The target was CueR, an HTH-type transcriptional regulator from Cellvibrionales, with this sequence: MNISQAARASGLSAKTIRYYEDIGLVVPAQRADNGYRQYGEADLDELQFLSRARQMGFDLDECRQLLSLLRDHSRHSAQARELVLEKSRQVRERIRQLKVMQRQLDDMARRCRGDDGPDCAILDDLSGGEHRHV

The starting binder was a nanobody (VHH) with this sequence: QVQLQESGGGLVQAGGSLRLSCAASGSGFRLLVVDWDRQAPGKQRELVATITPSGSTDYADSVKGRFTISRDNAKNTVYLQMNSLKPEDTAVYYCNALVLDPSLMLSDYWGQGTQVTVSS

Backbone model:
């Protein structure tokens, strides 16, 4: 398949695939006789793996480590588990932060009358007026 | 965060040349892979040229030998030198880029486009 097909099948942009090849994260695709990149099933499996890992919030160095473990047919469950547990901890902290933000939005909504009046606490809060409100 | 601004478009006679520029601005980013796309009226957007950080390039068959993509990393700018222009090269040319932000996230950015018109 060509790079456009690989991008669609992996959920990565063509630019991202070119970048991953450029930095050696994946092996550069073989070129057909006309000079275009060709991607096989193994190439697509790695691109799909990377797409999922990036969606989970793994950075490029973490993705390189995970992909190294995938390519090695030896058992690496402990190393992979440690990377996943660290990422899970990071996600848990982000969820906590998002819950704080949600409470703040709910508070702003409760303080706004929602009528046609000229006063709106939501607009004041977003304008940086919370000191002027009190 | 990152803004892409195209320039260098305009009206030119067939056989003429133009150089398009795509300047990236912002703080703490790295400009990675950059594409030039174009879209003629009533046509789908098509890739024209692409360049990677290492300088690897690819071109659409319709422009090979006439167009050259290059980059100046110190200025965060990518160029498209367009020679031997034809009326069928008339289009809005878009710069679009993969960018690494300070948080190590990869993001795609698009410019607003610059009009290139080639008269016969």
């Amino acid at each position: 398949m060509n790079i456009s097909q690989a991008a669609r099948a992996s959920g990565l942009s063509a630019k991202t695939i070119r970048y991953y090849e450029d930095i050696g994260l994946v092996v550069p695709a073989q070129r057909a006789d006309n000079g275009y990149r060709q991607y096989g099933e193994a190439d697509l499996d790695e691109l799909q793996f990377l797409s999922r890992a990036r969606q989970m919030g793994f950075d490029l160095d973490e993705c390189r480590q995970l992909l190294s473990l995938l390519r090695d047919h030896s058992r690496h469950s402990a190393q992979a588990r440690e990377l996943v547990l660290e990422k899970s901890r990071q996600v848990r902290e982000r969820i906590r932060q998002l819950k704080v933000m949600q409470r703040q939005l709910d508070d702003m909504a409760r303080r706004c009358r929602g009528d046609d009046g000229p006063d709106c606490a939501i607009l004041d809060d977003l304008s940086g007026g919370e000191h002027r409100h009190v | 965060q990152v803004q892409l601004q195209e320039s260098g478009g305009g009206l030119v006679q067939a056989g003429g040349s133009l150089r398009l520029s795509c300047a990236a601005s912002g703080s703490g980013f790295r400009l990675l892979v950059v594409d030039w796309d174009r879209q003629a009226p009533g046509k789908q957007r098509e890739l024209v040229a692409t360049i990677t950080p290492s300088g690897s390039t690819d071109y659409a068959d319709s422009v090979k030998g006439r167009f050259t993509i290059s980059r100046d990393n110190a200025k965060n700018t990518v160029y498209l030198q367009m020679n031997s222009l034809k009326p069928e090269d008339t289009a809005v040319y878009y710069c679009n880029a993969l960018v690494l932000d300070p948080s190590l996230m990869l993001s795609d950015y698009w410019g607003q486009g610059t009009q290139v018109t080639v008269s016969s």

Residues are numbered sequentially along each chain, so nanobody positions do not follow an antibody numbering scheme. All structures and effects described here were predicted by computation, and however plausible, none was verified by experiment.

The site centred on a helical stretch of the target bearing Lys15, Thr16, Arg18, Tyr19, Tyr20 and Asp22. The target's Lys15 was surrounded by binder side chains: Asp35 and Asp108 formed salt bridges with it, Asn96 made a hydrogen bond, and Val33 and Leu98 lay against it. The target's Tyr19 met a nonpolar group made up of the binder's Leu32, Val33, Pro53 and Leu98.

In the binder's CDR2, Thr50 rested on the target's Arg18, while Thr52 and Ser54 hydrogen-bonded to the target's Asp22. Strands of the target supplied Arg31 and Arg37, which paired with the binder's Asp58, and Tyr36, which hydrogen-bonded to Asp61 of the binder's framework. From CDR3, the backbone of Leu104 made a hydrogen bond to the target's Arg54.

The first variant, L98F in CDR3, lowered predicted affinity sharply relative to the starting design. Leu98 had fitted against the target's Lys15, Thr16 and Tyr19, but with phenylalanine there, the nanobody could not be placed reliably on the target. Both side chains are hydrophobic, so the likely problem was shape: a broad, rigid ring may not fit a space that accommodates a smaller, branched leucine.

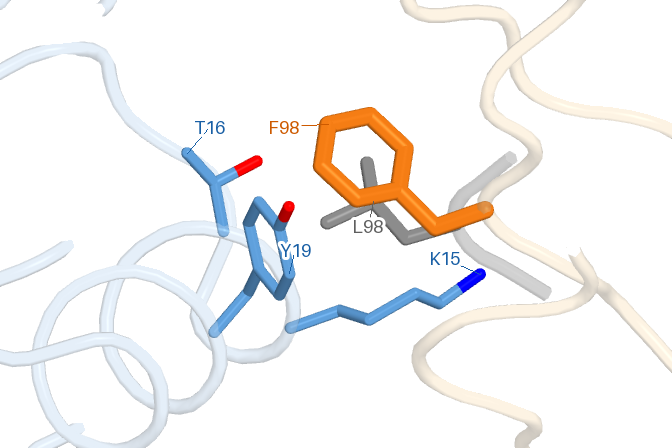
L98F beside the target's Lys15, Thr16 and Tyr19, with the old side chain in gray, the new one in orange and target residues in blue. The close-ups each come from a single predicted structure, whose polar contacts are dashed; the text goes by what most predictions agree on, which may be fewer bonds.

With T52R+L98Y, predicted affinity also fell steeply. Thr52 in CDR2 had both touched and hydrogen-bonded to the target's Asp22, and no dependable binding pose emerged to show what replaced those contacts. Arginine can pair with aspartate, but it may have been too long for a partner already within reach of threonine. Tyrosine meanwhile put another ring at position 98. Either substitution, or both, could have caused the loss.

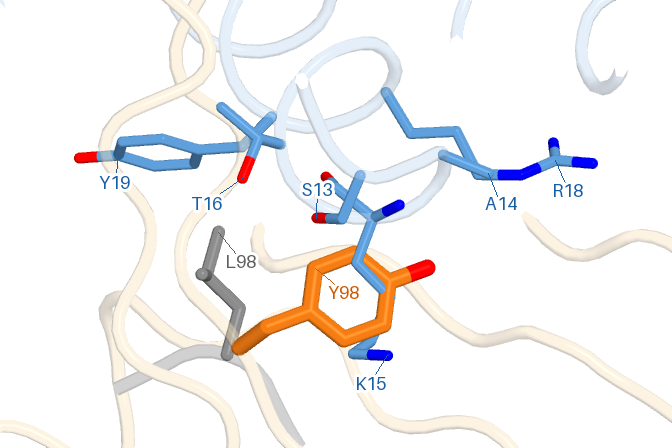
L98Y overlaid on the earlier design's pose, near target residues including Lys15, Thr16, Arg18 and Tyr19.

D108Q in CDR3 brought a large fall in predicted affinity. Asp108 had formed a salt bridge with the target's Lys15, and the variant had no well-defined position on the target. Glutamine can still make hydrogen bonds, but it is neutral and somewhat longer. The result suggested that polarity alone was not enough beside this lysine and that the negative charge mattered.

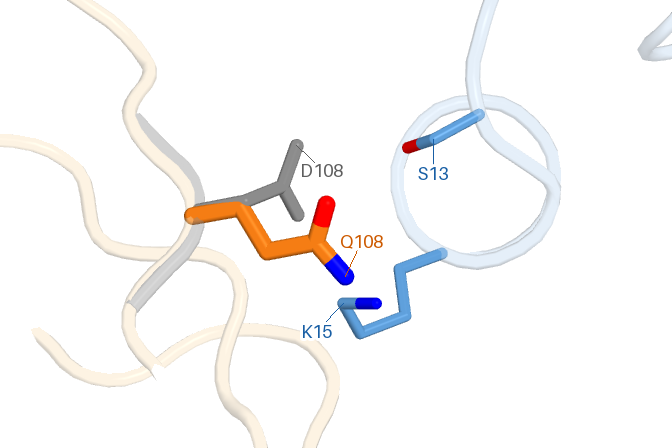
D108Q overlaid on the earlier design's pose, with the target's Ser13 and Lys15.

For V33S+L106Q, predicted affinity dropped far below that of the start. Val33 in CDR1 had nestled among the target's Lys15, Arg18 and Tyr19, whereas Leu106 in CDR3 had only grazed the target's Thr16, Tyr19, Tyr20 and Arg54. Both substitutions exchanged a nonpolar side chain for a polar one, and the modelled complex became unreliable. Lost hydrophobic packing was a reasonable explanation, although the share of each position could not be separated.

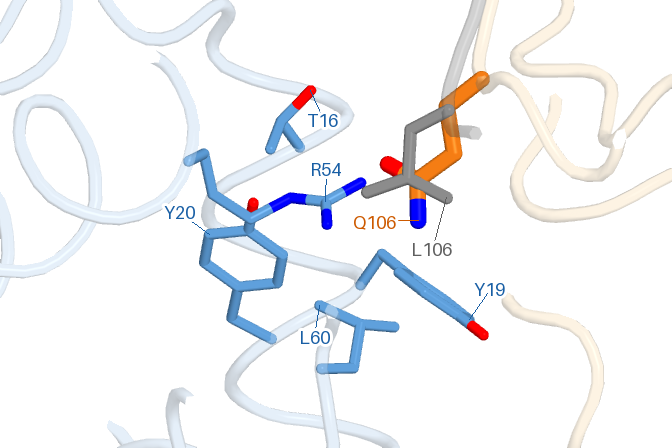
L106Q with the target's Thr16, Tyr19, Tyr20, Arg54 and Leu60.

The single substitution V33D lowered predicted affinity, so the starting sequence remained the best design so far. An aspartate might seem a natural partner for the target's Lys15 and Arg18, yet it yielded no trustworthy pose. Lysine and arginine carry their charges on long hydrocarbon stems, and valine probably suited those stems and the neighbouring Tyr19 ring. A carboxylate in such a place would have to shed water without necessarily reaching a positive charge.

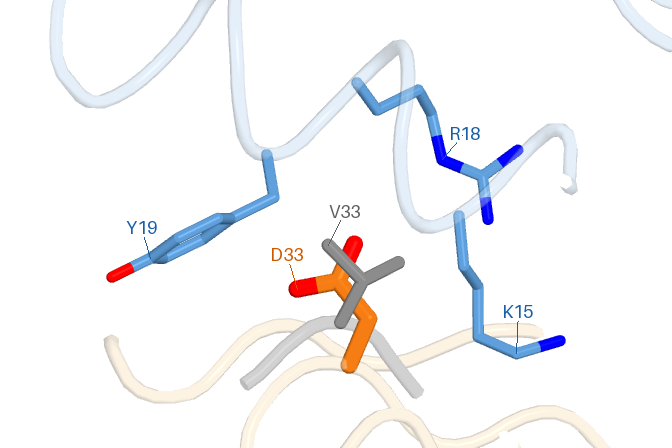
V33D with the target's Lys15, Arg18 and Tyr19.

L104E in CDR3 raised predicted affinity. Before and after the substitution, this residue hydrogen-bonded to the target's Arg54 through its backbone, so the contacts did not explain the gain. A negative charge in the general vicinity of an arginine may have helped, as might the removal of an exposed hydrophobic group. This variant became the best design so far, and Glu104 was carried forward.

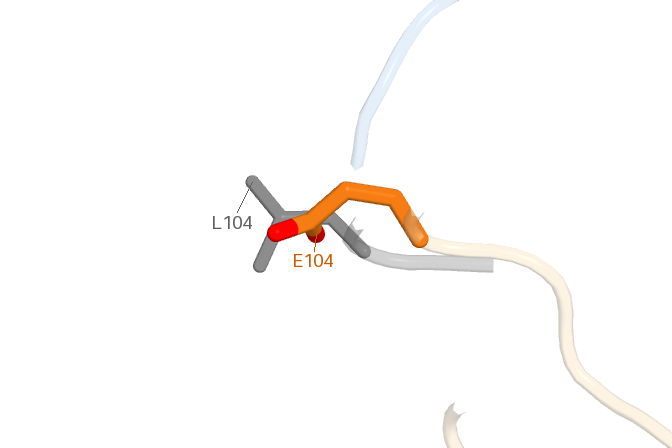
L104E, with no target residue near enough to be drawn.

Adding L32D to that design made predicted affinity fall sharply. Leu32 in CDR1 had leaned on the target's Tyr19, and with aspartate in its place the binding arrangement became uncertain. As at position 33, a short, charged side chain was probably a poor replacement for nonpolar surface against the tyrosine ring.

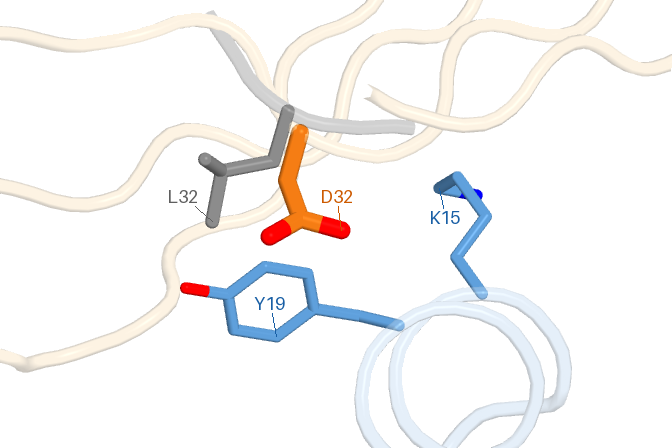
L32D overlaid on the earlier design's pose, with the target's Lys15 and Tyr19.

S103N left predicted affinity essentially unchanged. Neither serine nor asparagine at this CDR3 position kept up a contact with the target, so exchanging one small polar residue for another presumably had little to act on. The substitution was not retained.

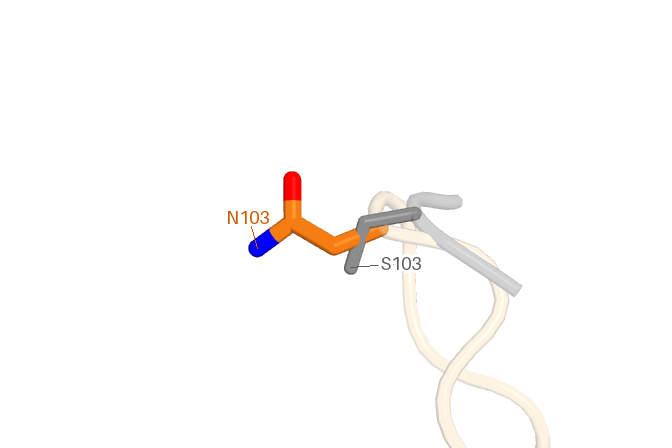
S103N, with no target residue close enough to appear.

With S54A in CDR2, predicted affinity fell. Ser54 had held the target's Asp22 through both its backbone and its hydroxyl group, and alanine preserved only the backbone hydrogen bond. The binder's Asp58 gained packing against the target's Arg18, but this evidently did not compensate. Because alanine is serine without the hydroxyl, the comparison pointed fairly directly to the value of that side-chain hydrogen bond.

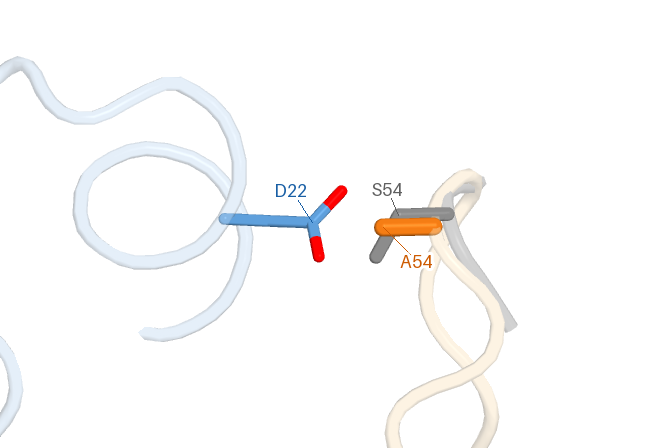
S54A beside the target's Asp22.

D35R in CDR1 caused a steep drop in predicted affinity. Asp35 had lain against the target's Lys15 and formed a salt bridge with it, whereas the arginine variant found no convincing fit. The substitution reversed the charge and added bulk, so it probably replaced attraction with repulsion while crowding the other binder residues around the lysine.

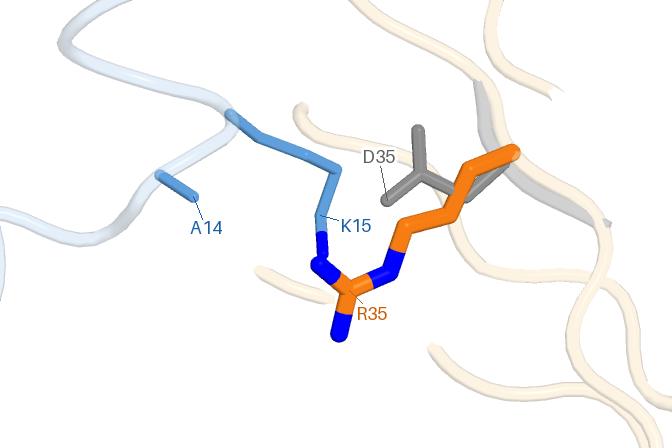
D35R overlaid on the earlier design's pose, with the target's Ala14 and Lys15.

The pair S54R+D108W likewise reduced predicted affinity greatly. It removed both the hydroxyl that bonded to the target's Asp22 and a carboxylate that paired with the target's Lys15, and the resulting model was too uncertain to assign new contacts. Each position had already proved sensitive to a milder substitution. The loss was consistent with those results, though it could not be apportioned between the two bulky replacements.

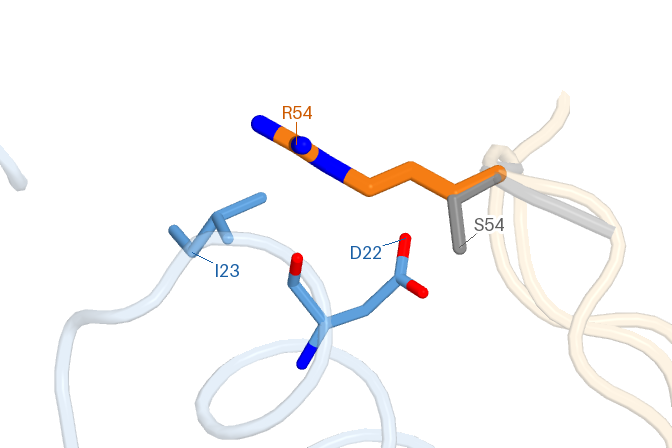
S54R overlaid on the earlier design's pose, with the target's Asp22 and Ile23.

L32F+E104K sent predicted affinity far below that of the best design so far. Leu32 had contacted the target's Tyr19, and the Glu104 backbone had bonded to the target's Arg54, but no reliable pose remained after the change. Phenylalanine may have been too large beside the tyrosine, and lysine may have been repelled by the arginine. Neither substitution was tested alone, so both explanations stayed tentative.

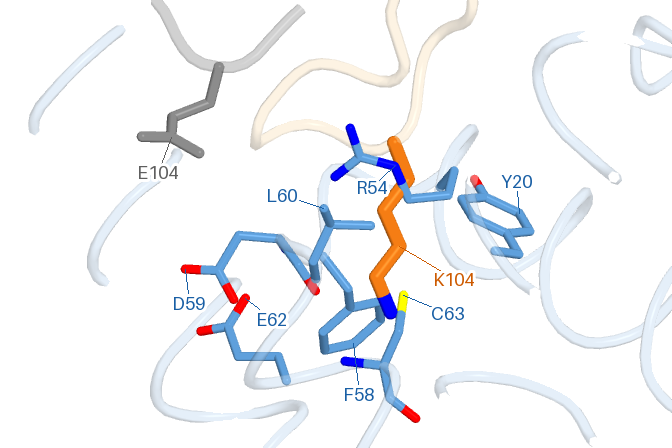
E104K overlaid on the earlier design's pose, near target residues including Arg54, Asp59, Leu60 and Glu62.

With L106F in CDR3, predicted affinity rose. In the best design so far, Leu106 had rested only on the target's Tyr20, while phenylalanine reached across Thr16, Tyr19, Tyr20 and Leu60. The binder's Leu98 lost its contact with the target's Tyr19, but the broader coverage by the ring apparently outweighed that. The same leucine-to-phenylalanine exchange had been costly at position 98, which suggests that extra bulk pays where the existing packing is loose. Phe106 was carried forward with Glu104.

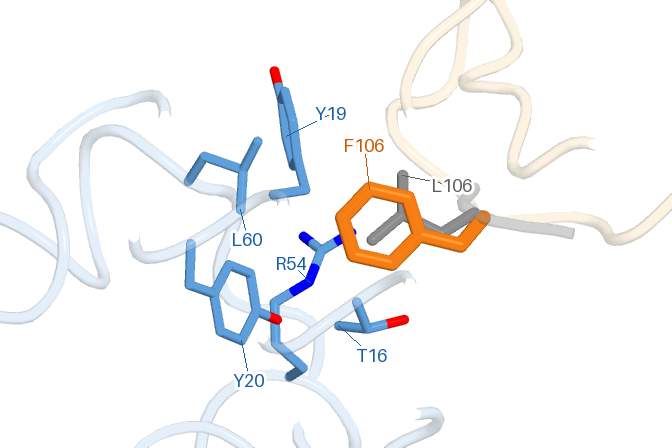
L106F with the target's Thr16, Tyr19, Tyr20, Arg54 and Leu60.

M105Q+D108E, both in CDR3, held predicted affinity about level. Met105 had only brushed the target's Arg54, and glutamine made no lasting contact. Glu108 kept the salt bridge to the target's Lys15 and added a hydrogen bond to its Ser13, while the binder's Leu98 regained contact with the target's Tyr19. Set beside D108Q, this suggested that charge mattered more than length at position 108, although opposing effects of the two substitutions could not be excluded. The pair was not adopted.

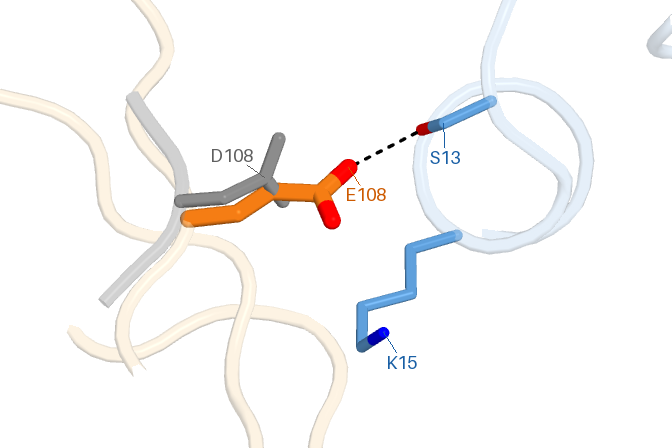
D108E with the target's Ser13 and Lys15.

L100I+M105Q, also in CDR3, produced a rise in predicted affinity and was kept. Leu100 had made no persistent contact, and isoleucine only skimmed the target's Leu60. Position 105 stayed in marginal contact with the target's Arg54. The clearer change was at the binder's Glu104, which gained a salt bridge with Arg54 and packing against Leu60. The pair may therefore have acted indirectly by adjusting the loop, but neither substitution could be credited alone.

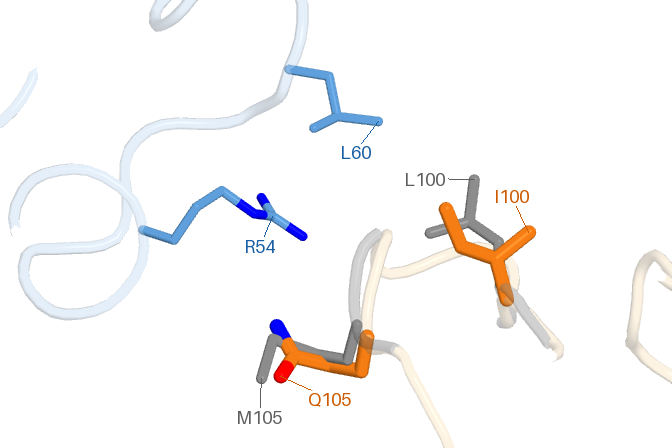
L100I+M105Q with the target's Arg54 and Leu60.

The best design overall carried L100I+L104E+M105Q+L106F and had this sequence: QVQLQESGGGLVQAGGSLRLSCAASGSGFRLLVVDWDRQAPGKQRELVATITPSGSTDYADSVKGRFTISRDNAKNTVYLQMNSLKPEDTAVYYCNALVIDPSEQFSDYWGQGTQVTVSS

Its predicted affinity was far above that of the start, and its interface was modelled with moderate confidence. All the retained substitutions lay in CDR3, while the original CDR1 and CDR2 contacts persisted.

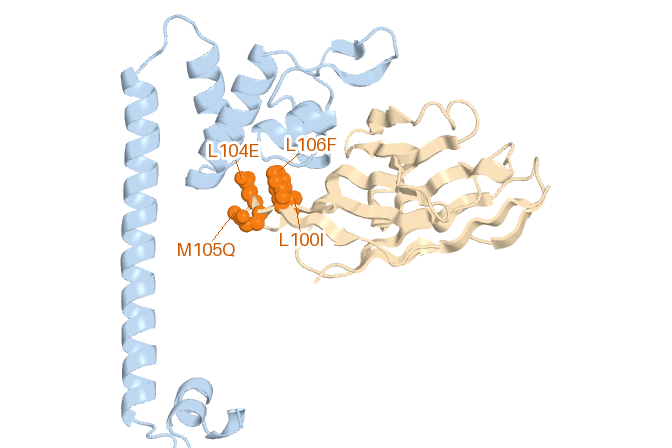
The whole final complex, with the target in pale blue, the binder in pale orange and side chains that differ from the start as orange spheres.

Taken together, the predictions favored a binder that met the target's Lys15 with acidic side chains at positions 35 and 108, and its Asp22 with small hydroxyl-bearing residues, most clearly Ser54. They favored moderately sized aliphatic residues at binder positions 32, 33 and 98, around the target's Lys15 and Tyr19, and a phenylalanine at 106 against the target's Thr16, Tyr19 and Tyr20. Glutamate was preferred at binder position 104, where, in the company of Ile100 and Gln105, it paired with the target's Arg54 despite lying close to the like-charged Asp59. The binder's Asp58, Asp61 and Asn96 also made polar contacts but were never varied. The changes to avoid, according to these predictions, were a negative charge at 32 or 33, an aromatic ring at 98, loss of the hydroxyl at 54, and removal or reversal of the charges facing the target's Lys15.